# Editing a nanobody against holo-[acyl-carrier-protein] synthase

The target is holo-[acyl-carrier-protein] synthase from Planctomycetota.

Target sequence: MFFLQSFRGVKVYIGIDLVEVGRIRDLFTRHESFLGRIYTPKEVEYSLSKRNKFEHLAARFAIKEAVVKALGTGMKWTDIELLNDPSGRPYLKLHGRAKELANEKGIHTWDVSITHTKEHAVGQVLLMPGISSR

Starting nanobody, numbered sequentially along the chain: QVQLVETGGGLVQAGGSLRLSCAASGNISSVQMYGWYRQAPGKQRELVAAIFKGGRIFYADSVQGRFTISRDNAKNAVYLQMNSLTPEDTAVYFCNALAVSPRGGGPSYDYWGQGTQVTVSS

Computed backbone of the complex, before any changes:
Amino acid sequence: MFFLQSFRGVKVYIGIDLVEVGRIRDLFTRHESFLGRIYTPKEVEYSLSKRNKFEHLAARFAIKEAVVKALGTGMKWTDIELLNDPSGRPYLKLHGRAKELANEKGIHTWDVSITHTKEHAVGQVLLMPGISSR
Amino acid sequence: QVQLVETGGGLVQAGGSLRLSCAASGNISSVQMYGWYRQAPGKQRELVAAIFKGGRIFYADSVQGRFTISRDNAKNAVYLQMNSLTPEDTAVYFCNALAVSPRGGGPSYDYWGQGTQVTVSS
């Protein structure tokens, strides 16, 4: 019953964050370096190509905060990257210290969900050990 | 309001270079970012390069190392130097200015030029 024990013993790490889109616009205006400190080049390229640029930036920020809530601190913001597949579906990549922290906690599988309006973005992340037999 | 006027487009052979210019006028004090975007036939408009008020620069992966964005604050002009051009760079290039309200929750405004055609022949 190894499968049942793995399922019943799975430690799940959960993070969620709500971000005001107006706060992201404000950071953009007041702190000229914030984009490079927070977002990867691909995240900037994607978000700035959209009509609702700040909603997309806010959603990415919310996911980064959600990962920090789930994994703890010590990561660079750019270690947490939210990308989109060709269908437009978001997916999470972890780099550097974030990836190391996930490995230390036995985390090999994760998923994300995002939603946003003109005023707010919400990001949720679920991180768990993979159910892998090989 | 911000007005943007692009110049410098044209026809060039593959491997060649062009320099695009964008003159900005009007109420430009609220502009936080200038950008160059391009749109090829049948494709969505995409970011090529951006330069921020504080000097930070971003490039799309497809142009990194070949294109250089710069600005002249005295002339309120933004430039795109395009080197090692390929037919895949053929597009209408648009200058963009992103004005952002300093108050949180306020609107942001994109201003666009009329575009300049760049055609790269093989």

Every structure and outcome here comes from computation, so effects on binding are informed guesses that have not been measured.

## F58Y

F58, in the binder's CDR2, rests against the target's L35 and V44. What happens if its ring gains a hydroxyl?

The variant ranks about level with the starting design, which remains the template, the design on which each edit is made. Y58 keeps both contacts and adds a hydrogen bond to the backbone of target G36. That bond may only repay the cost of taking the hydroxyl out of water.

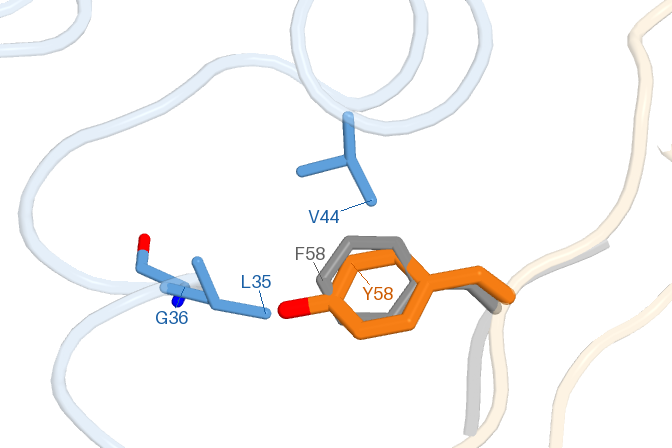
F58Y beside target L35, G36 and V44, with the old side chain gray, the new one orange and the target's residues blue. Here and below, any dashes link polar atoms that lie close in one sampled model; the text counts only contacts that most of the models share.

## F58E

Can a negatively charged glutamate take over from the same ring, against target L35 and V44?

This variant ranks far worse, and the prediction cannot place it on the target with confidence. Glutamate is probably a poor cover for two greasy side chains, and the target's nearby E45 may repel it.

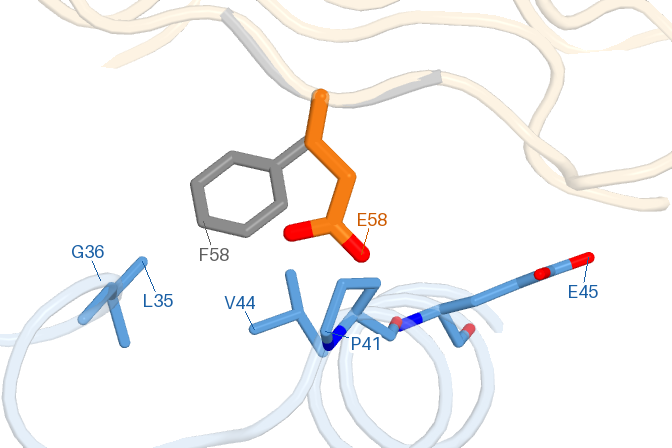
F58E laid onto the earlier design's pose, with target L35, G36, P41, V44 and E45.

## P102Y

P102, in the binder's CDR3, only grazes target T29 and R30. What does a large aromatic side chain do here?

It underperforms the template in silico. No reliable pose emerges, so contacts cannot explain the loss. One possibility is that proline's rigidity helps shape the loop.

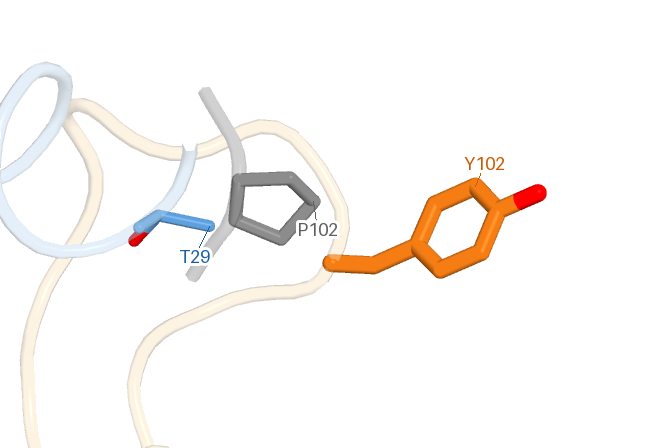
P102Y laid onto the earlier design's pose, near target T29.

## G104H

Further along CDR3, G104 makes only faint contact with target G22 and D26. How does histidine fare in its place?

The variant outperforms the starting design in silico and becomes the template. H104 lies against target D26 and hydrogen-bonds to it. Elsewhere, binder Y37 gains contact with target L48, and binder F52 with target E32. The likely benefit is that histidine reaches an exposed carboxylate and offers it a hydrogen bond donor.

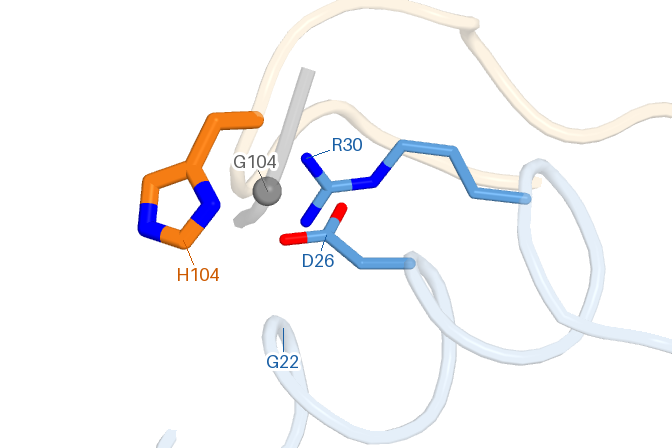
G104H with target G22, D26 and R30.

## G106Y

Binder G106, in the same loop, hydrogen-bonds through its backbone to target R25. What follows when this glycine becomes tyrosine?

The design ranks worse, so G106 stays. Y106 leans on R25, but the backbone bond is gone, and binder H104 loses its hold on target D26. The loop may need glycine's flexibility here to make both interactions at once.

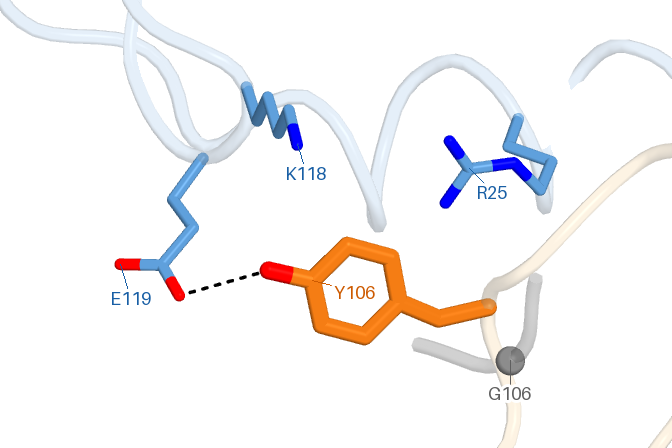
G106Y with target R25, K118 and E119.

## S108L

The small CDR3 residue S108 sits against target F54. How does leucine, larger and nonpolar, do beside that ring?

It underperforms by a wide margin in silico and is dropped. The pose is too uncertain to read contacts from. Although leucine suits phenylalanine chemically, its bulk may be hard to fit without moving the loop.

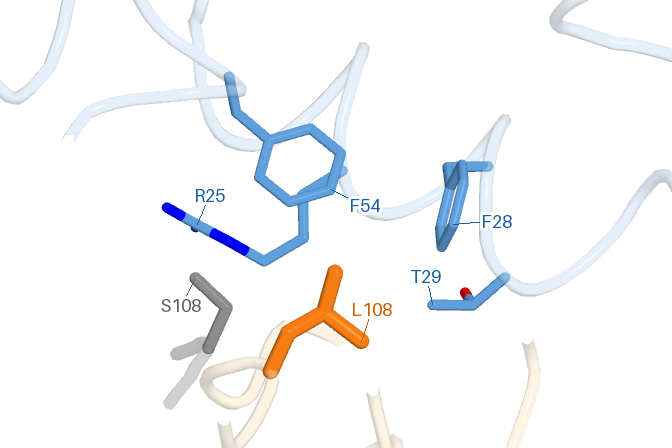
S108L with target R25, F28, T29 and F54.

## V100S

V100, also in CDR3, touches target R25 and F54. What comes of swapping it for a smaller, polar serine?

The result ranks worse, and valine is kept. The binder adopts a different pose, in which S100 has no consistent partner on the target. Serine may be too small to help seat the loop.

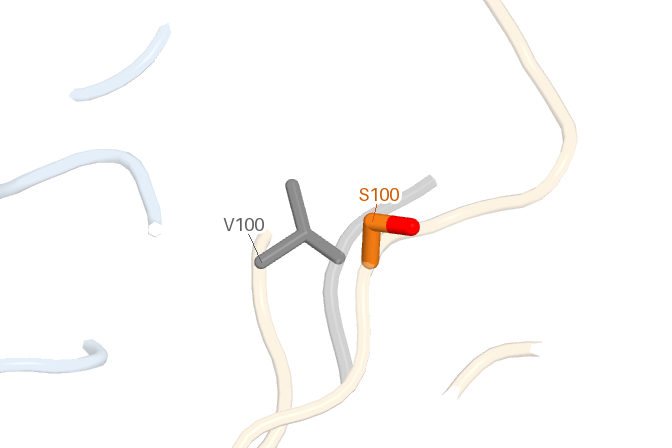
V100S with the old binder laid onto the new pose, where no target residue is near enough to be drawn.

## G105V

The backbone of binder G105 hydrogen-bonds to target R25 and D26. What does a branched valine do to this stretch of CDR3?

In silico, it underperforms the template. V105 merely brushes R25, and its backbone bonds are lost. The loop finds other contacts, with V100 meeting target T29 and H104 meeting target G22 and R25, but these apparently do not compensate. Valine probably disfavors the backbone shape that glycine allows.

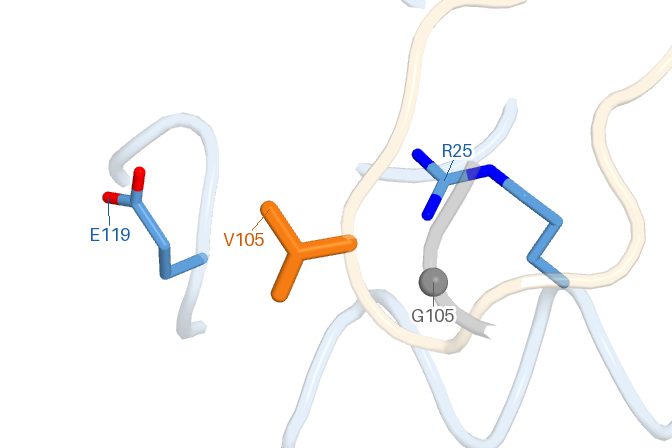
G105V with the old binder laid onto the new pose, showing target R25 and E119.

## Q32K

In the binder's CDR1, Q32 lies against F28 and T29 on a target helix. How does a positively charged lysine compare?

Lysine ranks better, and the template now carries K32 along with H104. Yet K32 only skims T29, so the contacts do not explain the gain. A longer-range attraction to acidic target residues such as E32 is conceivable, but no salt bridge appears.

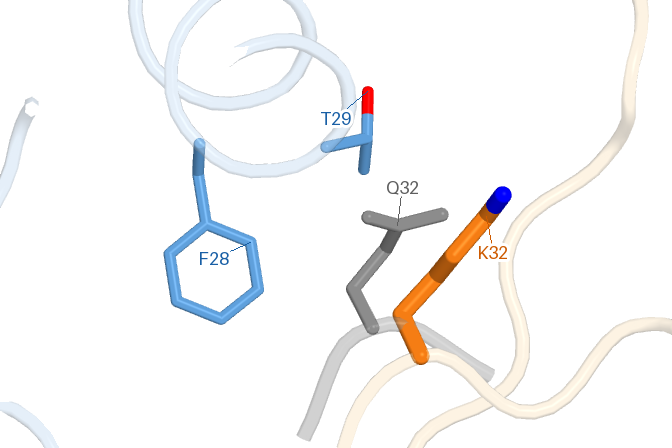
Q32K with target F28 and T29.

## S108L with K32 present

In this template, binder S108 is only in light contact with target R25 and F54. How does leucine fare in the new setting?

It again ranks worse, though less severely, and serine stays. L108 does settle against target F28 and F54. However, binder H104 lets go of target D26, and binder G105 loses its backbone bond to target R25. The added hydrophobic contact seems to come at the expense of the loop's polar ones.

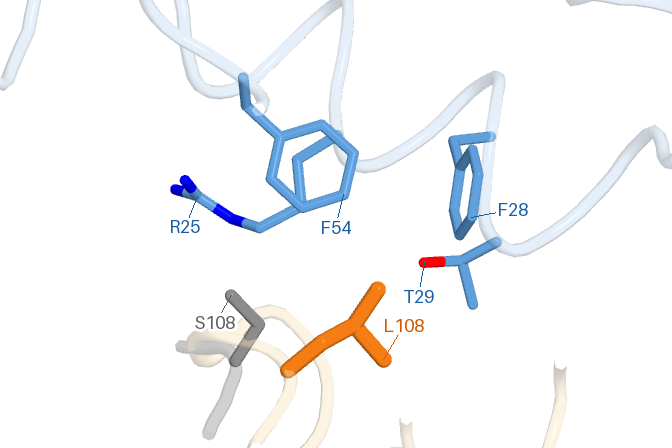
S108L in the K32 template, with target R25, F28, T29 and F54.

## G54F

G54, in the binder's CDR2, makes a backbone hydrogen bond to E32 in a target loop. What if this glycine becomes phenylalanine?

The ranking hardly moves, and the template is unchanged. The new ring lies against E32 while the backbone bond survives. There appears to be room here, but an aromatic ring probably gains little from a charged neighbor.

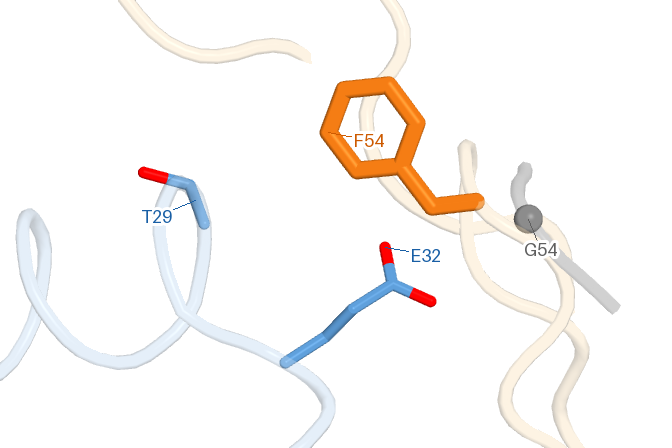
G54F with target T29 and E32.

## V100L

In the current template, binder V100 rests against target T29. What does the slightly longer leucine change?

It performs on a par with valine in silico and is not adopted. L100 reaches target R25, F28, T29 and F54, and the backbones of binder S101 and P107 bond to R25. Meanwhile, binder G105 loses its bond to R25, and binder F58 parts from target L35. The gains and losses plausibly cancel.

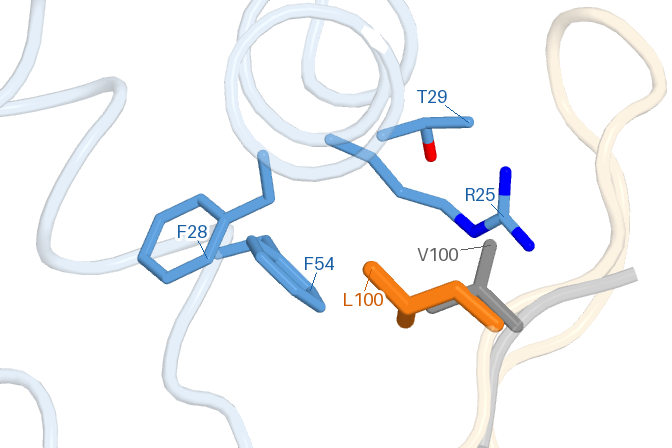
V100L with target R25, F28, T29 and F54.

## V100Q

And what if the same valine, next to target T29, becomes a long, polar glutamine?

This too ranks about the same, so V100 remains. Q100 contacts target R25 and T29, binder K32 draws closer to T29, and the backbones of binder S101 and P102 bond to target R30. Taken with serine and leucine, this suggests that having enough side chain to reach the target matters more here than being strictly nonpolar.

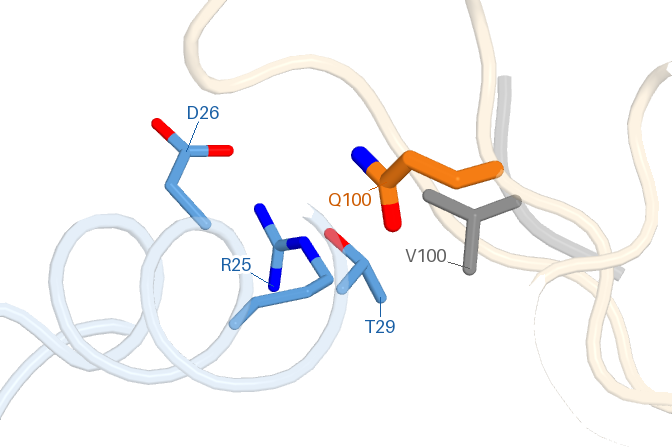
V100Q with target R25, D26 and T29.

## F58K

Binder F58 still covers target L35 and V44, with the acidic E45 close by. How does lysine do in this spot?

The variant underperforms in silico and is set aside. K58 forms a salt bridge with E45, but it leaves L35 and V44, and the pose shifts. Binder F52 also slips off L35, and binder Y37 loses side-chain contact with target L48. Despite some new contacts elsewhere, the ion pair apparently cannot replace the hydrophobic packing.

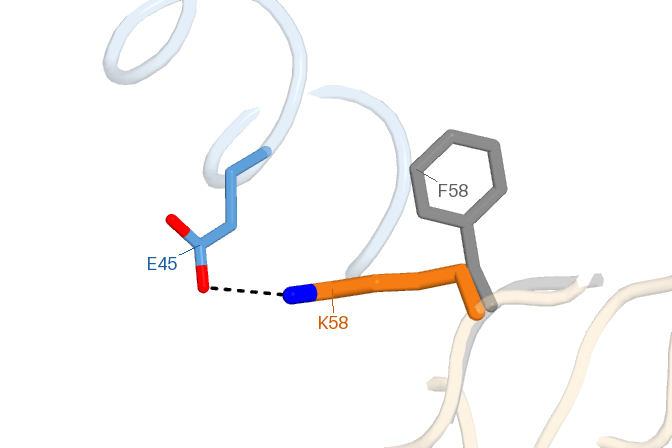
F58K with the old binder laid onto the new pose, showing target E45.

## F52T

Another CDR2 ring, F52, touches target F28, E32 and L35. What happens when it shrinks to threonine?

The variant outperforms the template in silico and takes its place. T52 gives up the ring's packing and hydrogen-bonds to target E32, while binder K32 now rests on target F28. A hydroxyl is probably a more suitable neighbor for the carboxylate, and the smaller side chain may let CDR1 settle closer.

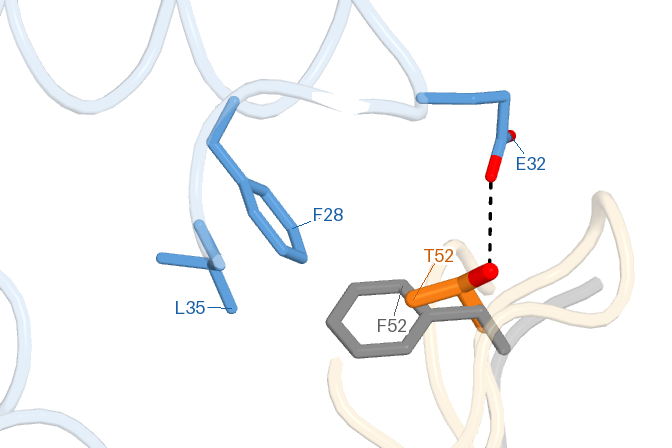
F52T with target F28, E32 and L35.

## F58A

With T52 in place, binder F58 continues to lie on target L35 and V44. Can alanine, nonpolar but small, do the same job?

It ranks far worse, and phenylalanine stays. A58 scarcely reaches V44. Binder L47 and G105 lose their backbone bonds to target S49 and R25, and binder D61 ends up near the similarly charged target E45. Of the residues tried here, only tyrosine matches phenylalanine, which suggests that this patch needs a broad ring.

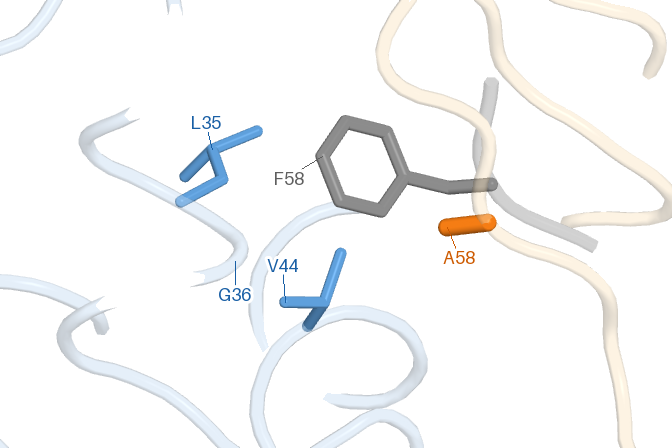
F58A with target L35, G36 and V44.

## The final design

The best design overall carries G104H, Q32K and F52T. It ranks far better than the starting nanobody, and its interface is predicted with confidence.

Final sequence: QVQLVETGGGLVQAGGSLRLSCAASGNISSVKMYGWYRQAPGKQRELVAAITKGGRIFYADSVQGRFTISRDNAKNAVYLQMNSLTPEDTAVYFCNALAVSPRHGGPSYDYWGQGTQVTVSS

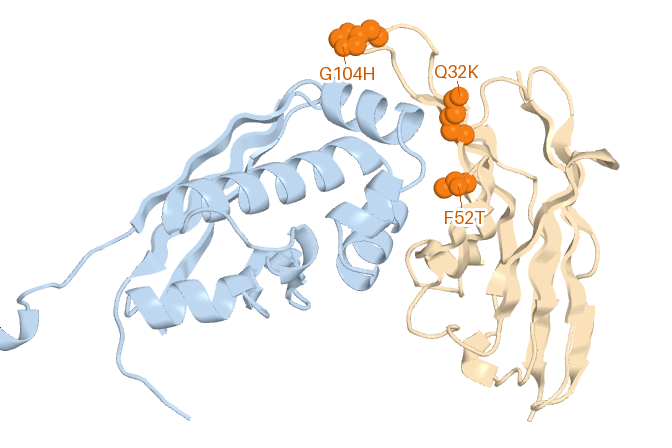
The final complex, with the target pale blue, the binder pale orange and the side chains that differ from the start as orange spheres.

## What this target wants from a binder

The predictions favor an aromatic ring at binder position 58, over target L35 and V44. Phenylalanine and tyrosine both serve, whereas charged or very small replacements rank worse. Binder M33, Y37, L47 and L98 cover target F28, L48 and F54, and binder D110 pairs with target K53. These positions are never edited, so their role rests on the modelled contacts alone.

Beside the target's acidic residues, the predictions favor hydrogen bond donors: histidine at binder position 104 for D26, and threonine at 52 for E32. Lysine is preferred to glutamine at binder position 32, for reasons that remain unclear.

In CDR3, they favor keeping P102, a small residue at 108, and the glycines at 105 and 106, whose backbones bond to target R25. Position 100 accepts valine, leucine or glutamine, but fares worse with serine. The main thing to avoid is bulk that disturbs this loop's hold on target R25 and D26, since an edit can gain contacts of its own and still weaken predicted binding.